The binder covers a largely helical surface of dephospho-CoA kinase from Mahella, where hydrophobic side chains lie among charged and polar ones. All structures and binding effects described here are inferred by computation, and none is measured.

Target sequence: MKIIGLTGGIGSGKSTVASILADNGAYVIDADKVGHKVYYKGGPAWDAVVKAFGTGILNENGDIDRRKLAAIVFHDNKKLNMLNAIVHPIIAREVSQRIDNARGKGVELVVVEAALLIESGWYKMADEVWLITADQEIRLHRIMQRDDISIEEARLRMQSQMPDDEKAEYADIIIVNNNGIEDLKHKVKEALQREGGQ

Starting minibinder, 78 residues: DDDDDDDNEELKAIFKFFLMLTEVALEELEELMEELRELIKSADPEDRPELKEEKKIVREAFFEIVSRIYTFDSIVNQ

Co-folded model of the target and the binder:
């Protein structure tokens, strides 16, 4: 079984590449969605987060109130660090379980899609790291249209990410997504063929 | 992750403000990483290990801030 670690900055088209890989037979694990779902009532992080922050962060339904938690961690960097330290290992365990399940089912290609693939250390479990990039002007326009935000806010979000040159040091394959979906599909299929070791 | 509900405008404004608070630190660390990268390229071989260690420390500081932004984003934009 081969594991591809797939990463890329906001507006690069990382999720589009994940979809193309799925269409070509890959089993995709979306670690960013896992990271959102671990907070849900009944999810694997709920008990630990409530134990650390108290039941005061819950709404009437017993779900973690996003506004209450955000307000706490916004004003206290130590509490934000504590939240991150609780949740990151839980997400890692959830992703590892999905990889093990895919292995047990005879899956040949797994893709771990993660915005923080490098920062989390998950790139070390991948056989190959793919970085999806695009020119800054192209990314800006994609973000503005997709999220319906100003160019100023789009630039701010882009600036709050690790530079592509630094991410490139960890990448085995870099795919530039400047020219639309058909060009991207071609590049993805070509990259799959060039990696012929498995 | 396409289930965005614009009724959460207050949470999005808080996230934007958090990004603004970290912007200067991230810009300075990015500039320092770029300077160290260029210094490593031009350095004598005997100096490279120390420069690489300095860059590693700066990169780890940058990763810590980005990780904090990501965690906050995951709360705000659920």
């Amino acid at each position: 079984m081969k594991i591809i670690g797939l990463t890329g900055g906001i507006g690069s088209g990382k999720s589009t590449v994940a979809s193309i890989l799925a269409d070509n037979g890959a089993y995709v694990i979306d670690a960013d969605k896992v990271g959102h779902k671990v907070y849900y009532k009944g999810g694997p992080a709920w008990d630990a987060v409530v134990k650390a922050f108290g039941t005061g962060i819950l709404n009437e339904n017993g779900d973690i109130d996003r506004r209450k938690l955000a307000a706490i961690v916004f004003h206290d960097n130590k509490k934000l660090n504590m939240l991150n330290a609780i949740v990151h290992p839980i997400i890692a365990r959830e992703v590892s379980q999905r990889i093990d399940n895919a292995r047990g089912k005879g899956v040949e290609l797994v893709v771990v899609e993660a915005a923080l693939l490098i920062e989390s250390g998950w790139y070390k479990m991948a056989d190959e790291v793919w970085l999806i990039t695009a020119d800054q002007e192209i990314r800006l326009h994609r973000i503005m249209q997709r999220d319906d935000i100003s160019i100023e806010e789009a630039r701010l979000r882009m600036q709050s990410q690790m530079p592509d040159d630094e991410k490139a040091e960890y990448a085995d394959i870099i795919i530039v997504n400047n020219n639309g979906i058909e060009d991207l599909k071609h590049k993805v299929k070509e990259a799959l063929q060039r990696e012929g070791g498995q | 992750d396409d289930d965005d509900d614009d009724d959460n405008e207050e949470l999005k404004a808080i996230f934007k403000f958090f990004l603004m608070l970290t912007e200067v630190a991230l810009e300075e660390l990015e500039e320092l990483m770029e300077e160290l990268r260029e210094l490593i390229k031009s350095a004598d071989p005997e100096d490279r290990p120390e420069l690489k260690e300095e860059k590693k420390i700066v990169r780890e500081a940058f990763f810590e801030i980005v990780s904090r932004i990501y965690t906050f984003d995951s709360i705000v934009n659920q």

Replacements are always in the binder. Each round is compared with the parent sequence, the best design so far.

## Round 1

What follows from changing glutamate 10 to tyrosine, leucine 21 to proline and serine 74 to lysine?

The variant ranks worse and is dropped. Neither it nor the start can be placed reliably on the target, so contacts offer no explanation, though proline may disrupt the first helix.

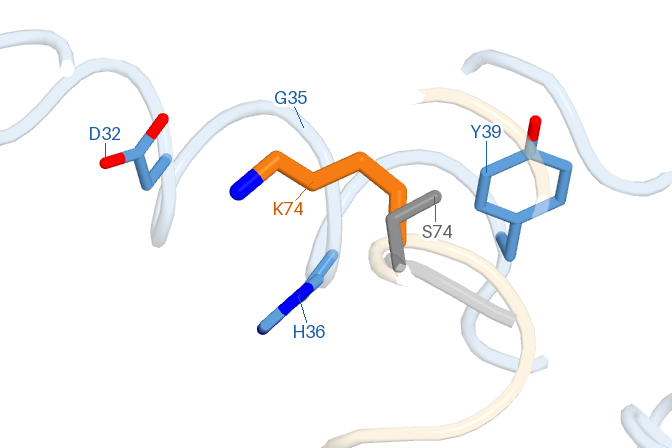
Serine 74 to lysine, old side chain gray and new orange, with target Asp32, His36 and Tyr39 in blue. Dashes in these pictures mark polar contacts in a single prediction; only those that persist from model to model count as bonds in the text.

## Round 2

How do leucine 21 to isoleucine and isoleucine 69 to lysine fare?

They score below the start, which stays. The binding position remains too uncertain to say why.

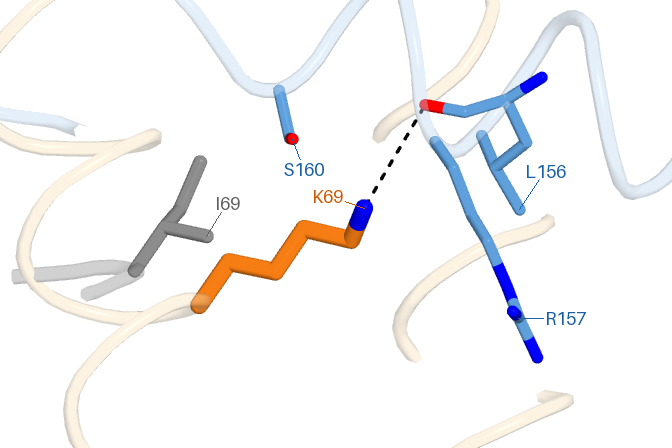
Isoleucine 69 to lysine, with target Leu156, Arg157 and Ser160.

## Round 3

What about glutamate 34 to lysine with arginine 68 to asparagine?

The pair ranks better and is kept. The binder now settles into a credible position, with its Asn68 against target Leu80 and hydrogen-bonded to target Asn81 and Asn84, natural partners for an amide. Binder Lys34 makes no lasting contact, but neither replacement is tested alone.

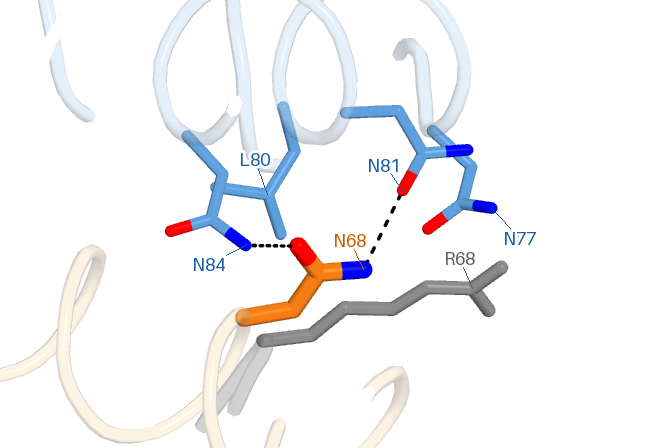
Arginine 68 to asparagine, with target Leu80, Asn81 and Asn84.

## Round 4

What comes of valine 66 to alanine, serine 67 to leucine and serine 74 to asparagine?

Predicted affinity is higher, and all three carry forward. Binder Ala66 eases away from target Leu116, Glu119 and Ser160. Binder Leu67 trades a hydrogen bond to target Asn84 for light contacts, and binder Asn74 rests on target His36. Elsewhere, binder Arg59 gains salt bridges to target Glu166 and Glu169, so the second helix may sit better overall.

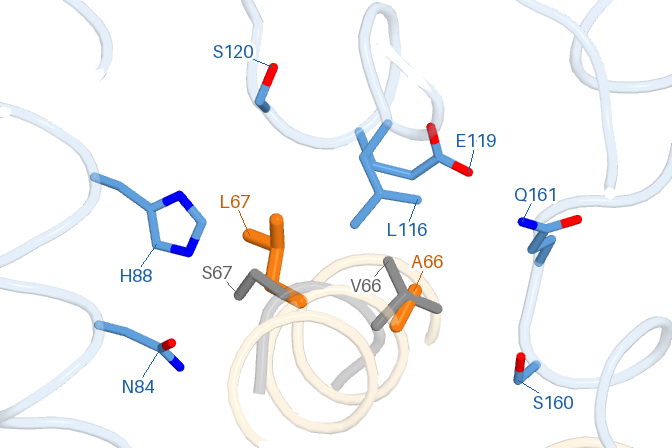
Valine 66 to alanine and serine 67 to leucine, with target Asn84, Leu116 and Glu119.

## Round 5

Where do phenylalanine 18 to methionine, leucine 26 to methionine and tyrosine 70 to proline lead?

The design ranks far worse and is discarded. It loses its reliable placement, in which binder Phe18 meets target Phe74, binder Leu26 meets target Gln159, and binder Tyr70 hydrogen-bonds to target Asp32. Proline breaking the second helix is one plausible cause.

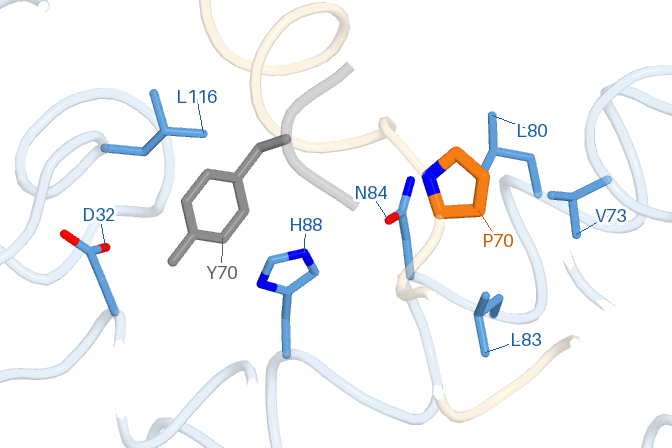
Tyrosine 70 to proline, overlaid on the earlier pose, with target Asp32, His88 and Leu116.

## Round 6

What is the effect of glutamate 10 to serine, leucine 21 to valine and glutamate 27 to lysine?

Predicted affinity is about the same, so the parent sequence stays. Binder position 10 loses a salt bridge to target Arg67, position 21 leaves target Phe74, and position 27 only grazes target Gln159. These contacts may be dispensable, or offset by binder Asn68 regaining its hydrogen bond to target Asn81.

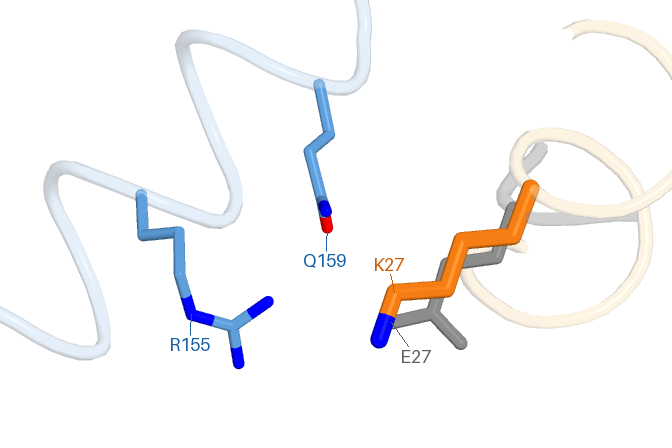
Glutamate 27 to lysine, with target Arg155 and Gln159.

## Round 7

How do phenylalanine 62 to tryptophan and phenylalanine 63 to tyrosine compare?

The variant is predicted to bind worse and is set aside. The larger rings reach target Pro163 and Ser120, respectively, but binder Arg59 loses both salt bridges. The added bulk may shift the helix.

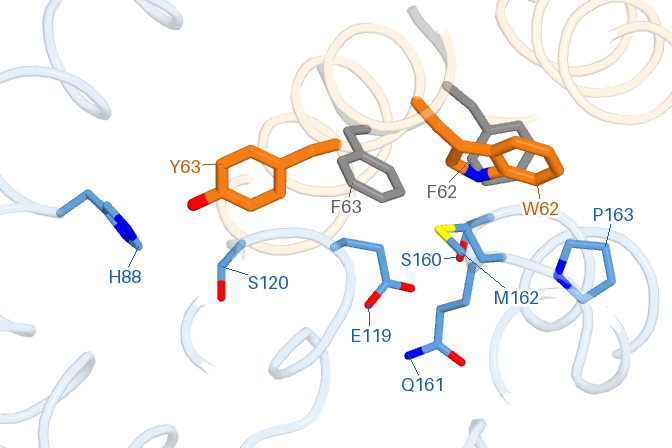
Phenylalanine 62 to tryptophan and phenylalanine 63 to tyrosine, with target Glu119, Ser120, Met162 and Pro163.

## Round 8

What happens with arginine 37 to glutamine, phenylalanine 72 to leucine and valine 76 to glutamate?

Predicted affinity is far lower, and none is kept. Neutral binder Gln37 loses the salt bridges to target Asp165 and Glu166. Binder Leu72 only brushes target Val73, whereas the ring also covers target Ala70 and Phe74. Either loss could matter; binder position 76 retains its backbone hydrogen bond to target Arg66.

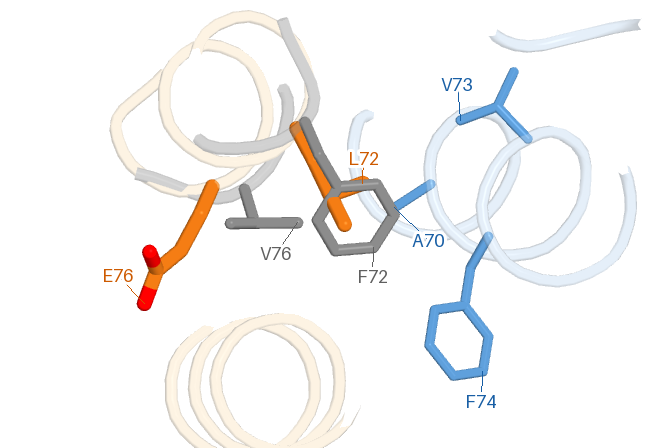
Phenylalanine 72 to leucine and valine 76 to glutamate, with target Ala70, Val73 and Phe74.

## Round 9

What do leucine 21 to alanine and isoleucine 75 to threonine bring?

They score far below the parent sequence, which stays. Binder Ala21 falls short of target Phe74, while binder Thr75 hydrogen-bonds to target Tyr39 but leaves target Arg66 and Leu83. Since round 6 tolerates losing the Phe74 contact, a polar threonine in mostly hydrophobic surroundings may be the greater problem.

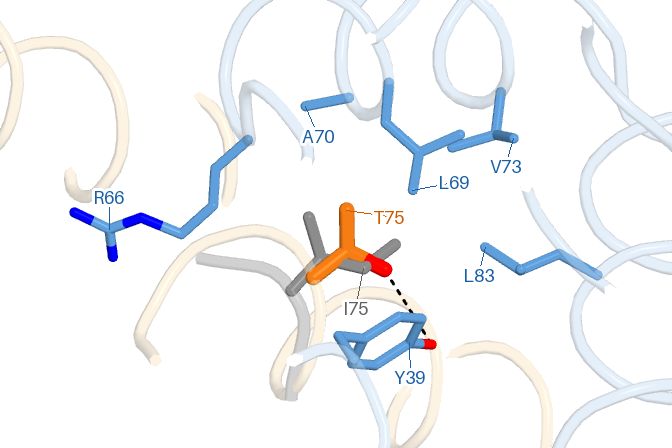
Isoleucine 75 to threonine, with target Tyr39, Leu69 and Leu83.

## Round 10

How does the design respond to lysine 16 to phenylalanine and arginine 59 to histidine?

It is predicted to bind better and becomes the parent sequence. Binder Phe16 keeps contact with target Glu153 and adds target Leu156, a suitable hydrophobic partner. Binder His59 gives up the salt bridges but hydrogen-bonds to target Glu166 and Tyr170, still lying against target Met162. The credit cannot be divided.

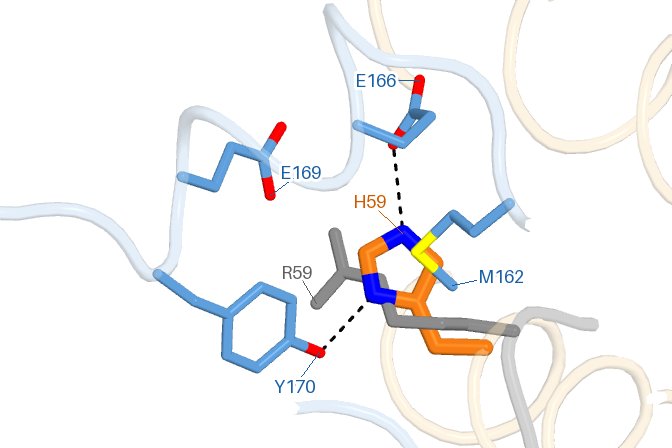
Arginine 59 to histidine, with target Met162, Glu166, Glu169 and Tyr170.

## Round 11

What results from glutamate 30 to alanine and tyrosine 70 to glutamine?

The ranking is essentially unchanged, and the pair is not adopted. Binder Ala30 loosens against target Pro163. Binder Gln70 leaves target Asp32 and His88 but stays on target Leu116, suggesting that the ring is unnecessary.

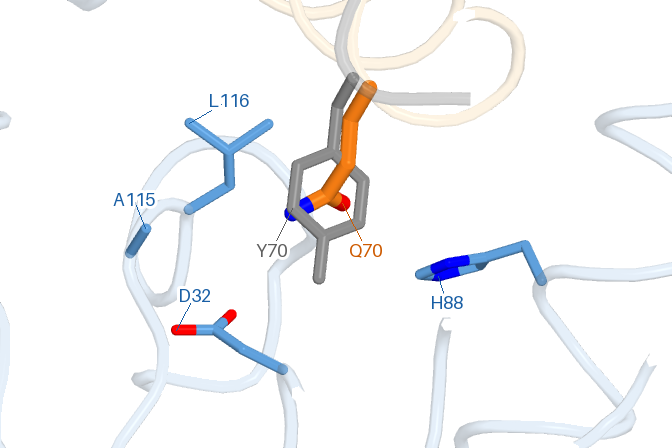
Tyrosine 70 to glutamine, with target Asp32, His88 and Leu116.

## Round 12

And phenylalanine 16 to tyrosine with glutamate 64 to glutamine?

They score about level with the parent sequence, which stays. Binder Tyr16 keeps the ring's packing and adds a hydrogen bond to target Glu152, perhaps merely replacing one to water. Binder position 64 hardly meets the target in either form.

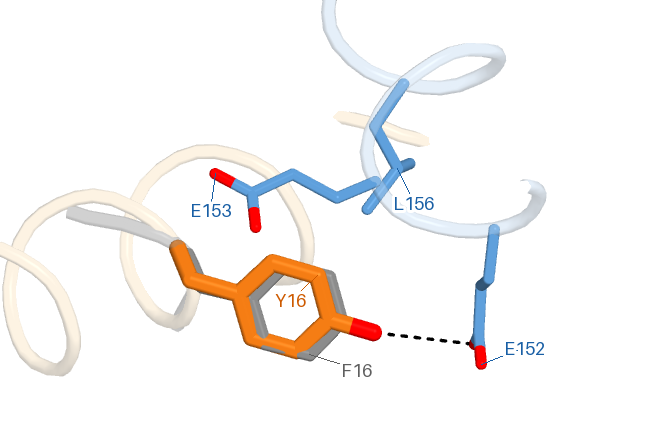
Phenylalanine 16 to tyrosine, with target Glu152, Glu153 and Leu156.

## Round 13

How do phenylalanine 63 to serine and isoleucine 75 to valine fare?

Predicted affinity hardly moves, leaving the parent sequence in place. Binder Ser63 keeps target Glu119 but loses Ile118 and Met162. Binder Val75 exchanges target Arg66 and Leu83 for Tyr39. Threonine loses the same contacts in round 9, so staying nonpolar may matter, although the accompanying replacements differ.

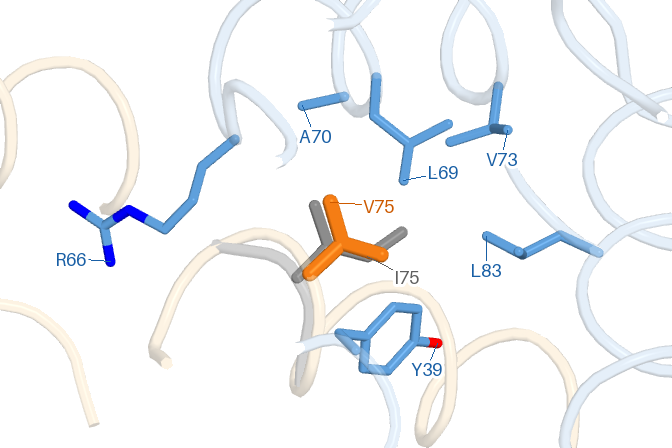
Isoleucine 75 to valine, with target Tyr39, Leu69 and Ala70.

## Round 14

What comes of phenylalanine 18 to leucine, phenylalanine 63 to serine and tyrosine 70 to glutamine?

This design ranks better, and all three are kept. Binder Leu18 leaves target Leu80 and only skims target Phe74, while binder Ser63 and Gln70 shed contacts as before. These losses do not explain the gain. Binder Met33 newly meets target Met162 and Pro163, and binder Phe62 also reaches that proline, so removing three rings may let the helices settle differently.

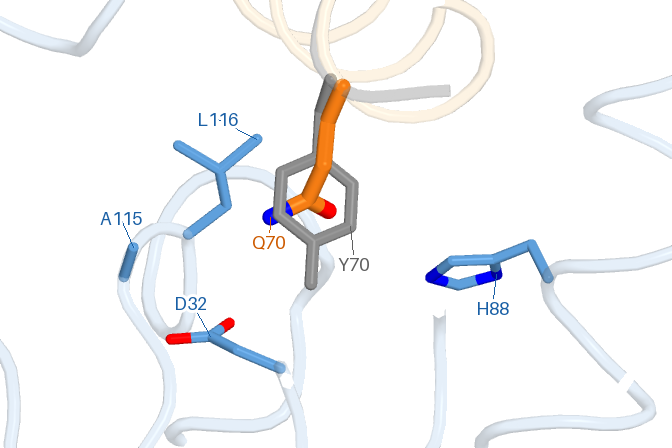
Tyrosine 70 to glutamine, with target Asp32, His88, Ala115 and Leu116.

## Round 15

What about phenylalanine 15 to tyrosine, methionine 33 to leucine and isoleucine 75 to leucine?

Predicted affinity is lower, and the variant is dropped. Binder Tyr15 sits closer against target Arg157, but binder Leu33 loses target Met162 and Pro163, and binder Leu75 loses target Arg66 and Leu83. Round 13 tolerates the latter losses, hinting that methionine's flexible reach matters.

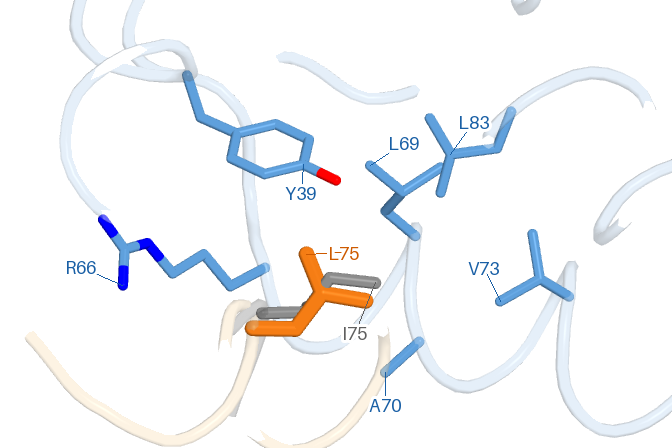
Isoleucine 75 to leucine, with target Tyr39, Arg66, Leu69 and Leu83.

## Round 16

Where do leucine 21 to tryptophan, methionine 33 to isoleucine and asparagine 74 to aspartate lead?

The variant ranks far worse and is rejected. It has no dependable placement, so the cause is uncertain. Tryptophan might crowd target Phe74, where binder Leu21 rests, or isoleucine might miss methionine's contacts around target Met162.

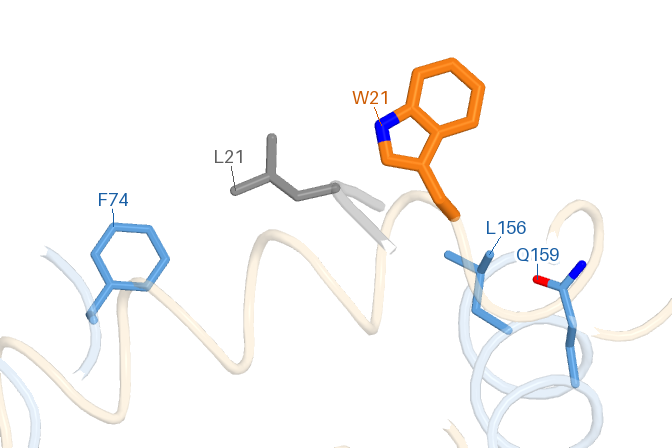
Leucine 21 to tryptophan, overlaid on the earlier pose, with target Phe74, Leu156 and Gln159.

## What the predictions favor

The best design comes from round 14 and carries the replacements of rounds 3, 4, 10 and 14. It ranks far better than the start, with a confidently predicted interface.

Final sequence: DDDDDDDNEELKAIFFFLLMLTEVALEELEELMKELRELIKSADPEDRPELKEEKKIVHEAFSEIALNIQTFDNIVNQ

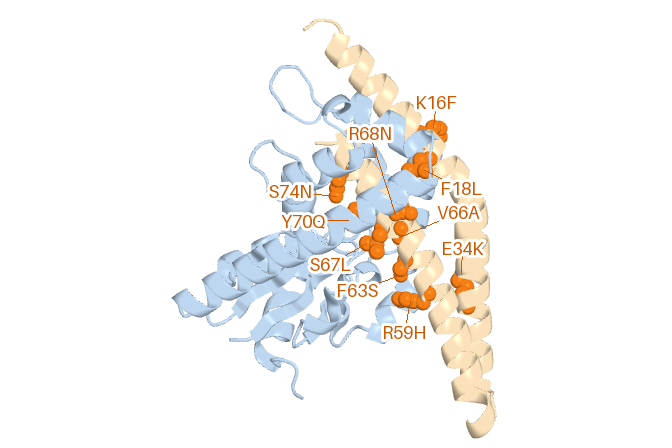
The final complex, target pale blue and binder pale orange, with side chains that differ from the start as orange spheres.

The predictions favor hydrophobic packing in two main regions. In one, aromatic binder Phe72 covers target Ala70, Val73 and Phe74, while branched, nonpolar binder Ile75 meets target Leu69 and Leu83. In the other, flexible Met33 and the rings of His59 and Phe62 on the binder gather around target Met162. An aromatic ring at binder position 16 adds packing against target Leu156.

Among polar contacts, the favored designs pair a positive charge at binder position 37 with target Asp165 and Glu166, and an amide at binder position 68 with target Asn81. Smaller polar residues suffice at binder positions 63 and 70.

The predictions disfavor helical prolines, larger rings at binder positions 62 and 63 together, and variants that remove the charge at 37 and ring at 72, replace Met33, or make position 75 polar. Because the replacements come in groups, each single-position preference remains an inference.